Target, a DUF4296 domain-containing protein from a Flavobacteriales bacterium: MVKNWILIISIFFVGCLTNKSTELVIPRDQFKEILIDIHKMELNHLDSVSILESVLANHNISYDLYKNTILFYSEEPSTMLDILYEVEDSVLD

Starting design, an 82-residue minibinder: LKKLVIDILKRNIKKVKKKKLKKRPLTRNIKRYYDIAKEVIEEEGEEIEVDENDEAVLQVIANAGATYYLLRLGEAYAAKNA

Backbone model:
């Protein structure tokens, strides 16, 4: 019986979930930074494709992760709105 | 995409009627998202009850506008990379 294997799998899942949080949703603080970057790029008149290309590259995230994150926070209005107000405050003087 | 955002908006309106949000005025950028959502609502021909004195509902509408805008950025990117 591979008892150590079962324990290793359990530890691996916990560690994997922690390390794979980027595949589920982007963490709140990083998502806030992404939205700040998007807002700044809008102010600099970058087009939509350029904005998304830059954000995905700079933060090393996939399009699927970006999309899933937005959909996740869209169902959490209290959290999403907190982020949006914080983003606005961060860009204002 | 518009229909998805409207469905999310309707669900969130029900959520915030049960559990209040922080009372916050619509700041300039948040108002921009609110206006985006209002256009989506009108384009889809939906009748969404909007009480301008209910700051929680106004904020949820702004949340829907932000959702729509951010997903549209993704669609522009996806169209180029398709």
């Amino acid at each position: 019986m591979v008892k150590n294997w079962i324990l290793i799998i359990s530890i691996f899942f916990v560690g994997c979930l922690t390390n794979k949080s980027t595949e589920l949703v982007i963490p709140r603080d990083q998502f806030k930074e992404i939205l700040i970057d998007i807002h700044k790029m809008e102010l600099n008149h970058l087009d939509s494709v350029s904005i998304l290309e830059s954000v995905l590259a700079n933060h090393n995230i996939s399009y699927d992760l970006y999309k899933n994150t937005i959909l996740f926070y869209s169902e959490e209005p209290s959290t999403m709105l907190d982020i949006l107000y914080e983003v606005e405050d961060s860009v204002l003087d | 995409l518009k229909k998805l955002v409207i469905d999310i908006l309707k669900r969130n309106i029900k959520k915030v009627k049960k559990k209040k949000l922080k009372k916050r005025p619509l700041t300039r950028n948040i108002k921009r998202y609110y206006d985006i959502a209002k256009e989506v609502i009108e384009e889809e021909g939906e009748e969404i009850e909007v009480d301008e004195n209910d700051e929680a509902v106004l904020q949820v509408i702004a949340n829907a506008g932000a959702t729509y805008y951010l997903l549209r950025l993704g669609e522009a990117y996806a169209a180029k990379n398709a």

The site lies on the target's helices. It combines hydrophobic residues such as L35, L52, I70, L81 and L84 with the acidic E42, E53, E75, D82 and E88. The binder meets it with three helices and a loop. All structures and outcomes here are computed, and none is measured. Each trial mutates the incumbent, the best design so far, and is compared with it.

## Trial 1

Q: Binder R28, in helix 2, hydrogen-bonds through its backbone to target E88. What does R28Q do?

A: Predicted affinity is about the same, so the incumbent stays. Glutamine keeps the bond, which needs no particular side chain.

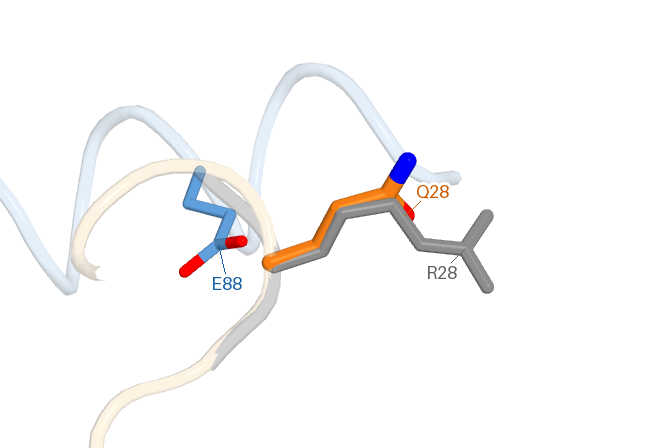
R28Q beside target E88, with the old side chain gray, the new one orange and target residues blue. Dashes in these pictures mark polar contacts in a single prediction; the text goes by what most predictions agree on, which may be fewer bonds.

## Trial 2

Q: Binder R32, in helix 2, forms a salt bridge with target E42. How does R32Y fare?

A: It ranks about level and is not adopted. Tyrosine finds no lasting contact with the target, which suggests that this salt bridge contributes little.

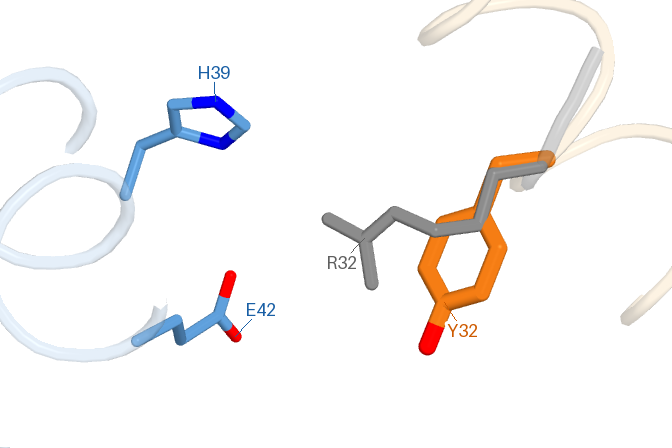
R32Y near target H39 and E42.

## Trial 3

Q: Binder P25, in the loop, makes a backbone hydrogen bond to target Y85. Binder L73, in helix 3, rests against target I38, S48 and L52. What follows from P25R with L73A?

A: Predicted affinity is higher, and both mutations carry forward. R25 keeps the backbone bond, A73 only grazes target S48 and L52, and binder N29 and Y33 gain hydrogen bonds to target H39. The smaller side chain may let the binder settle differently, but neither mutation can be credited alone.

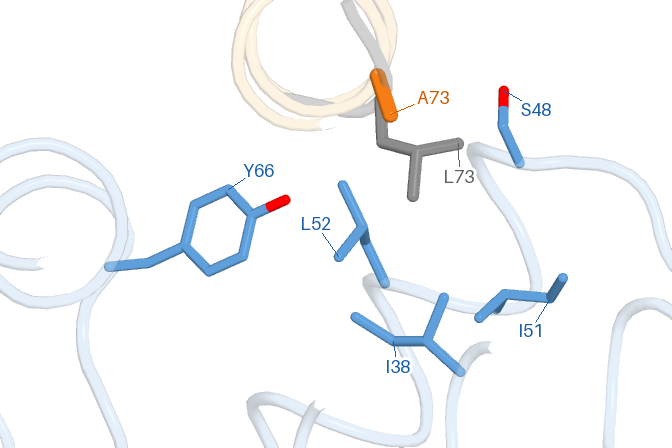
L73A among target I38, S48, I51, L52 and Y66.

## Trial 4

Q: Binder Y77, in helix 3, lies against target L52, E53, L56 and Y63. Does Y77F matter?

A: The ranking is essentially unchanged, and tyrosine stays. Phenylalanine touches the same residues, so the hydroxyl appears dispensable.

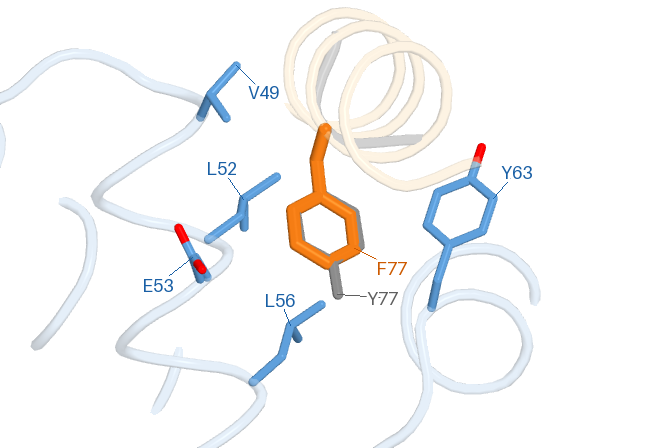
Y77F with target V49, L52, E53, L56 and Y63.

## Trial 5

Q: Binder N12, in helix 1, hydrogen-bonds to the backbone of target S74 and touches P77. Binder A73 grazes target S48 and L52. What about N12S with A73I?

A: The pair is expected to hurt. Isoleucine makes fuller contact with S48 and L52, but the shorter serine loses its hydrogen bond, and both bonds to target H39 disappear. Either mutation could be responsible.

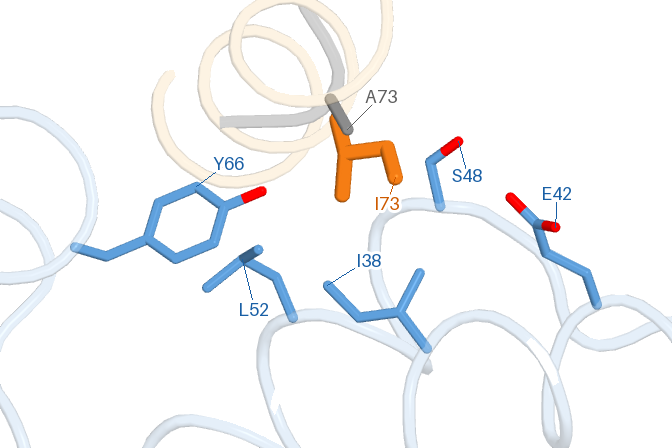
A73I among target I38, E42, S48, L52 and Y66.

## Trial 6

Q: Binder K15, in helix 1, makes both a salt bridge and a hydrogen bond to the backbone of target E75. How does K15R compare?

A: It ranks lower. Arginine keeps the salt bridge but loses the backbone bond, and binder I8 loses contact with E75. Its broader tip may fit this spot less well despite the matching charge.

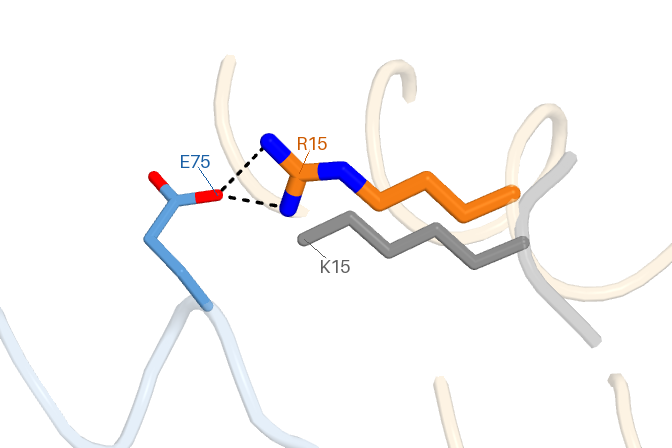
K15R beside target E75.

## Trial 7

Q: Binder R28 still has its backbone bond to target E88. What does R28K do?

A: Predicted affinity is higher, and this design becomes the incumbent. Lysine makes the same bond as arginine and glutamine, so the contacts do not explain the gain.

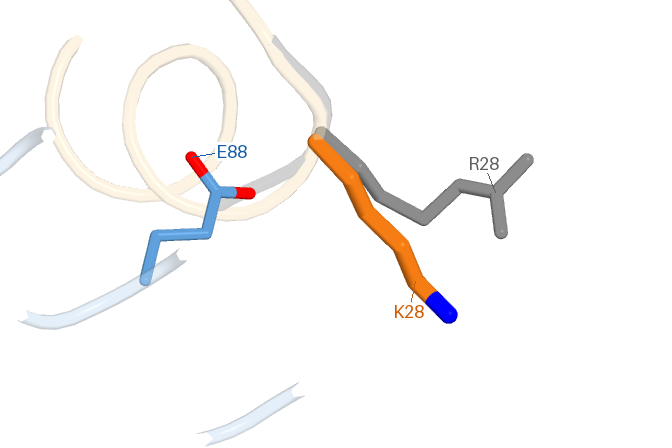
R28K beside target E88.

## Trial 8

Q: Binder K15 holds target E75. In the loop, binder R24 forms a salt bridge with target D82 and lies across L81 and Y85. What comes of K15R with R24K?

A: The design ranks far lower. R15 makes both bonds to E75 this time, while K24 keeps D82 and Y85 but loses L81. K15R alone cost less on the previous incumbent, so losing arginine's broad, flat end at position 24 probably adds to the damage.

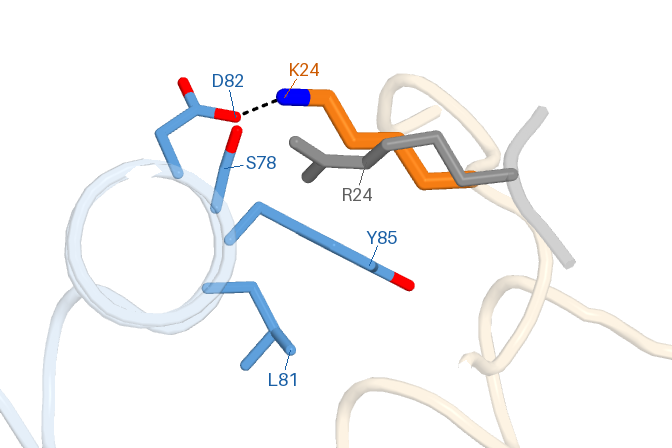
R24K with target S78, L81, D82 and Y85.

## Trial 9

Q: Binder A66, in helix 3, sits against target L84. What is the effect of A66D?

A: Predicted affinity is much lower. Aspartate still touches L84 and adds a hydrogen bond to target H39. That probably cannot repay the cost of stripping water from a charge beside a hydrophobic surface.

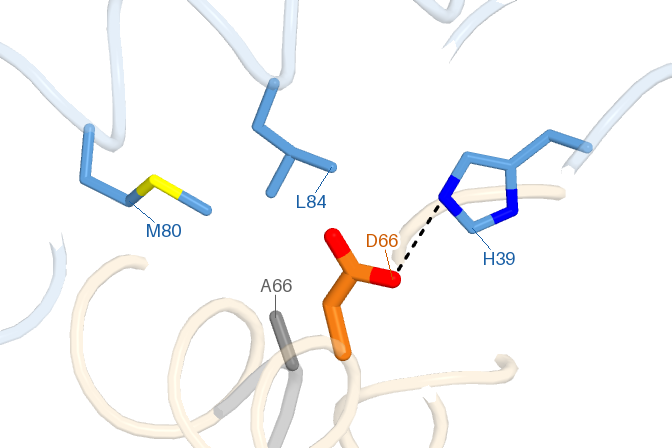
A66D near target H39, M80 and L84.

## Trial 10

Q: Binder I30, in helix 2, contacts target L84 and Y85. Binder N63, in helix 3, hydrogen-bonds to the backbone of target S74 and touches P77, M80 and L81. How do I30H and N63R fare together?

A: They are expected to hurt badly. H30 keeps its neighbors, and R63 bonds to the backbone of target Y73, S74 and E76, but binder K22 loses its salt bridge to target D82. A polar ring or a bulky charge may sit poorly on this largely nonpolar surface.

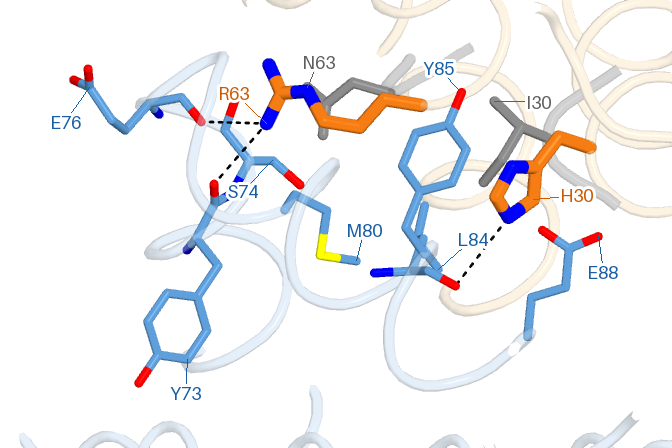
N63R and I30H with target Y73, S74, E76, M80, L84, Y85 and E88.

## Trial 11

Q: Binder A73 lightly touches target S48, L52 and Y66, while binder Y77 covers target L52, E53, L56 and Y63. What happens with A73M and Y77H?

A: This combination ranks lower. Methionine reaches target I38, S48 and L52, as the original leucine did, while histidine loses L56 and Y63. The smaller, more polar ring is a plausible cause, though methionine may share the blame.

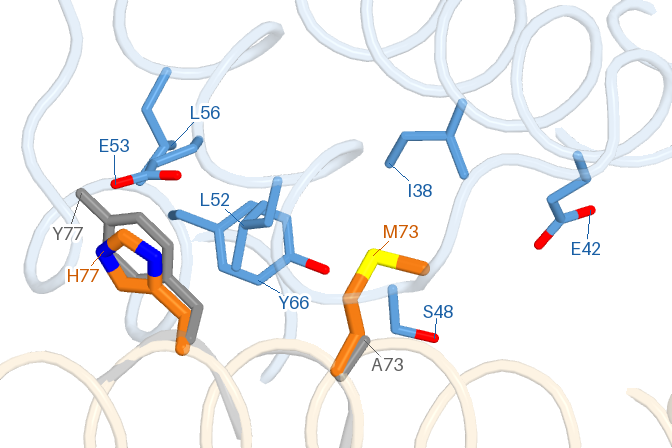
Y77H and A73M with target I38, E42, S48, L52, E53, L56 and Y66.

## Trial 12

Q: Binder I8, in helix 1, leans on target S74 and E75. What does I8Q do?

A: Predicted affinity is far lower. Glutamine keeps both contacts and adds a hydrogen bond to E75, yet binder K28 and N29 lose their backbone bonds to target E88. Isoleucine's compact, nonpolar shape may help seat the binder as a whole.

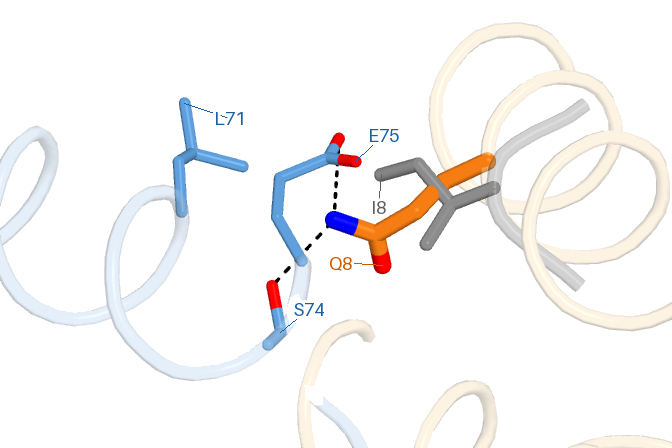
I8Q near target L71, S74 and E75.

## Trial 13

Q: Binder L70, in helix 3, contacts target L35 and I70 and makes a backbone hydrogen bond to target Y66. How does L70W compare?

A: It is expected to hurt. Tryptophan keeps these contacts and also reaches target M80 and L84, but helix 2 loses hydrogen bonds to target H39 and E88. The large ring may nudge the binder out of position.

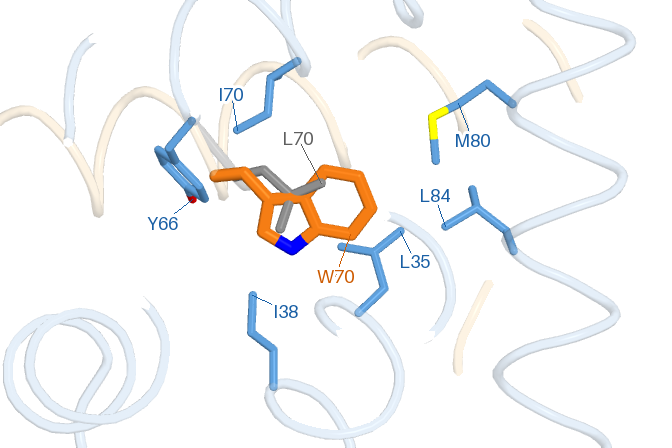
L70W among target L35, I38, Y66, I70, M80 and L84.

## Trial 14

Q: Binder I8 touches target S74 and E75, and binder Q59, in helix 3, touches target L81. What about I8Y with Q59F?

A: The pair ranks much lower. F59 keeps L81. Y8 trades its packing for a hydrogen bond to the backbone of target S74, while binder N12 loses its own bond there and K15 loses its salt bridge. Tyrosine may disrupt helix 1's contacts, though its effect is not isolated.

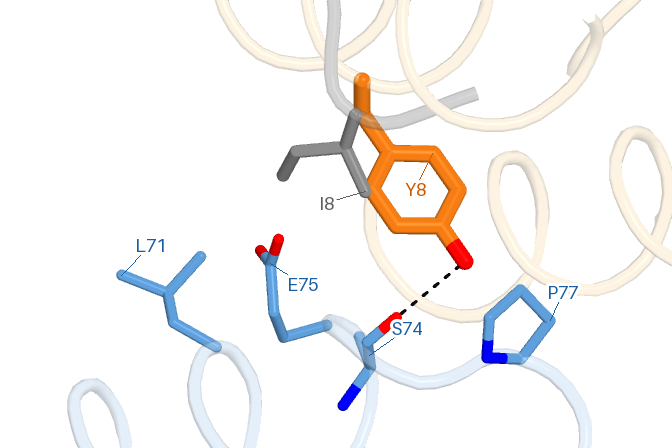
I8Y near target L71, S74, E75 and P77.

## Trial 15

Q: Binder T27, in the loop, touches target Y85 and hydrogen-bonds to E88. Binder Y77 covers target L52, E53, L56 and Y63. What follows from T27L with Y77W?

A: Predicted affinity ends up far lower. Leucine touches Y85 and E88 but has no hydroxyl for the bond. Tryptophan contacts target V49, E53 and Y63, leaving both leucines. Either loss could matter.

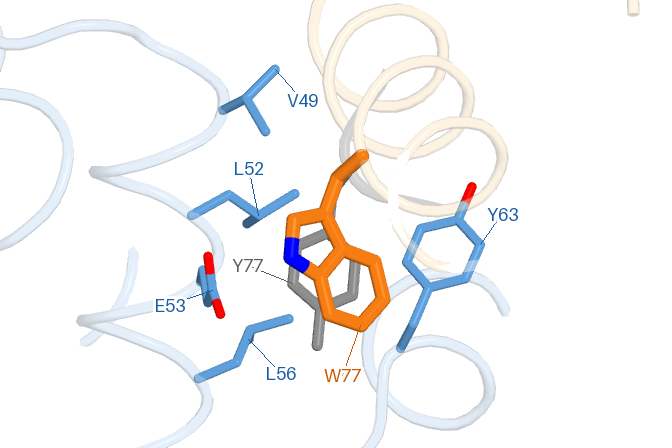
Y77W with target V49, L52, E53, L56 and Y63.

## Trial 16

Q: Binder A66 rests on target L84, and binder Y77 spans target L52, E53, L56 and Y63. How do A66E and Y77L fare?

A: Together they are expected to hurt greatly. Glutamate puts a charge against L84, as aspartate did in trial 9. Leucine touches target V49, L52 and E53 but misses L56 and Y63. Both are plausible liabilities.

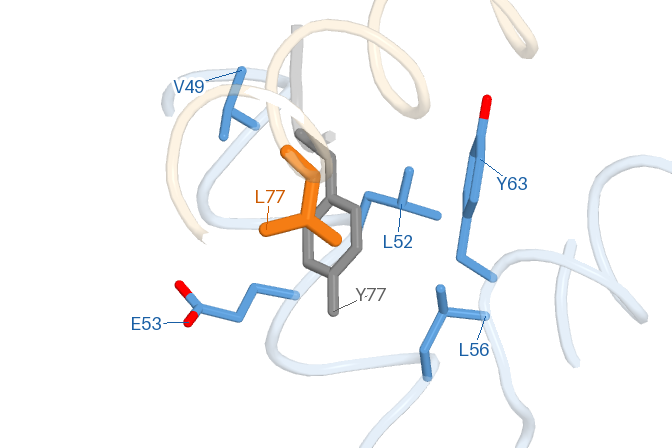
Y77L with target V49, L52, E53, L56 and Y63.

## Trial 17

Q: Binder R24 engages target L81, D82 and Y85, and binder R32 pairs with target E42. What comes of R24K with R32K?

A: The result ranks far lower. Both lysines keep their salt bridges, but K24 again loses L81, and binder K22 loses its bridge to D82. Since position 32 tolerated tyrosine earlier, R24K is the likelier cause.

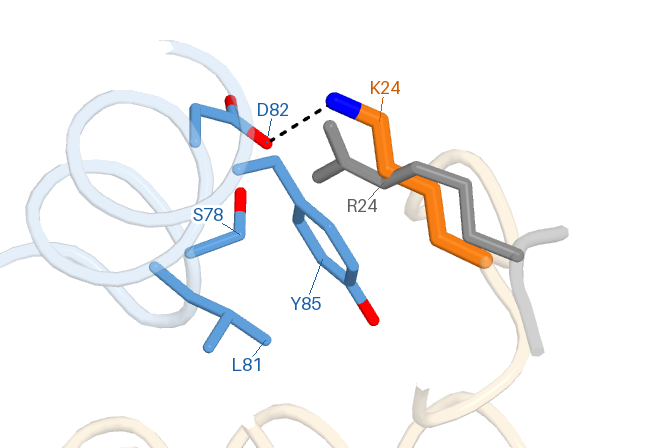
R24K beside target S78, L81, D82 and Y85.

## Trial 18

Q: In helix 3, binder L70 contacts target L35, Y66 and I70, and binder N81 hydrogen-bonds to target E53. What do L70V and N81D do?

A: Predicted affinity is much lower. Valine touches target I70, M80 and L84 but loses L35 and the backbone bond to Y66. Aspartate has no stable contact and may be repelled by E53. The two effects cannot be separated.

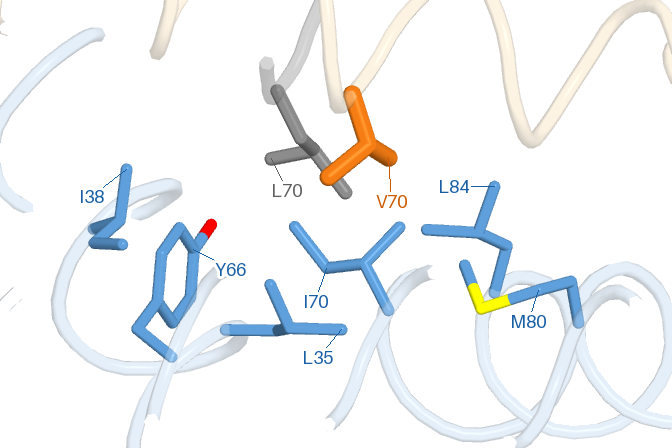
L70V among target L35, I38, Y66, I70, M80 and L84.

## What the target wants

The best design comes from trial 7. It carries P25R, L73A and R28K and ranks higher than the start, with a confidently predicted interface.

Final sequence: LKKLVIDILKRNIKKVKKKKLKKRRLTKNIKRYYDIAKEVIEEEGEEIEVDENDEAVLQVIANAGATYYLLRAGEAYAAKNA

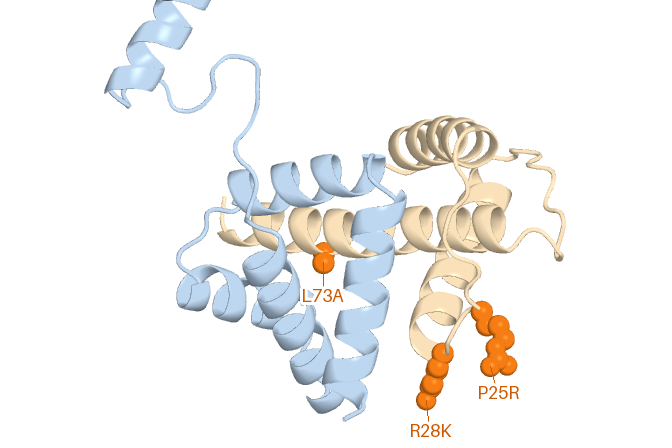
The final complex, with the target pale blue, the binder pale orange and side chains that differ from the start as orange spheres.

Along binder helix 3, the predictions favor closely fitted nonpolar side chains: alanine at 66 against target L84, leucine at 70 against target L35 and I70, and tyrosine or phenylalanine at 77 across target L52, L56 and Y63. Alanine at 73 is also favored, although it was only changed alongside other positions.

In helix 1, they favor I8 and K15 beside target S74 and E75. In the loop and helix 2, they favor R24 across target L81, D82 and Y85, the R25 that arrived with A73, and lysine at 28. Binder N12, T27, I30, N63 and N81 seem worth keeping, on evidence from paired mutations only, while the salt bridge at 32 looks optional.

The predictions argue against an acid at binder position 66, tryptophan at 70, glutamine at 8, and assuming that lysine and arginine are interchangeable. Added contacts often accompany lower predicted affinity here, so a mutation is best judged by its effect on the whole interface.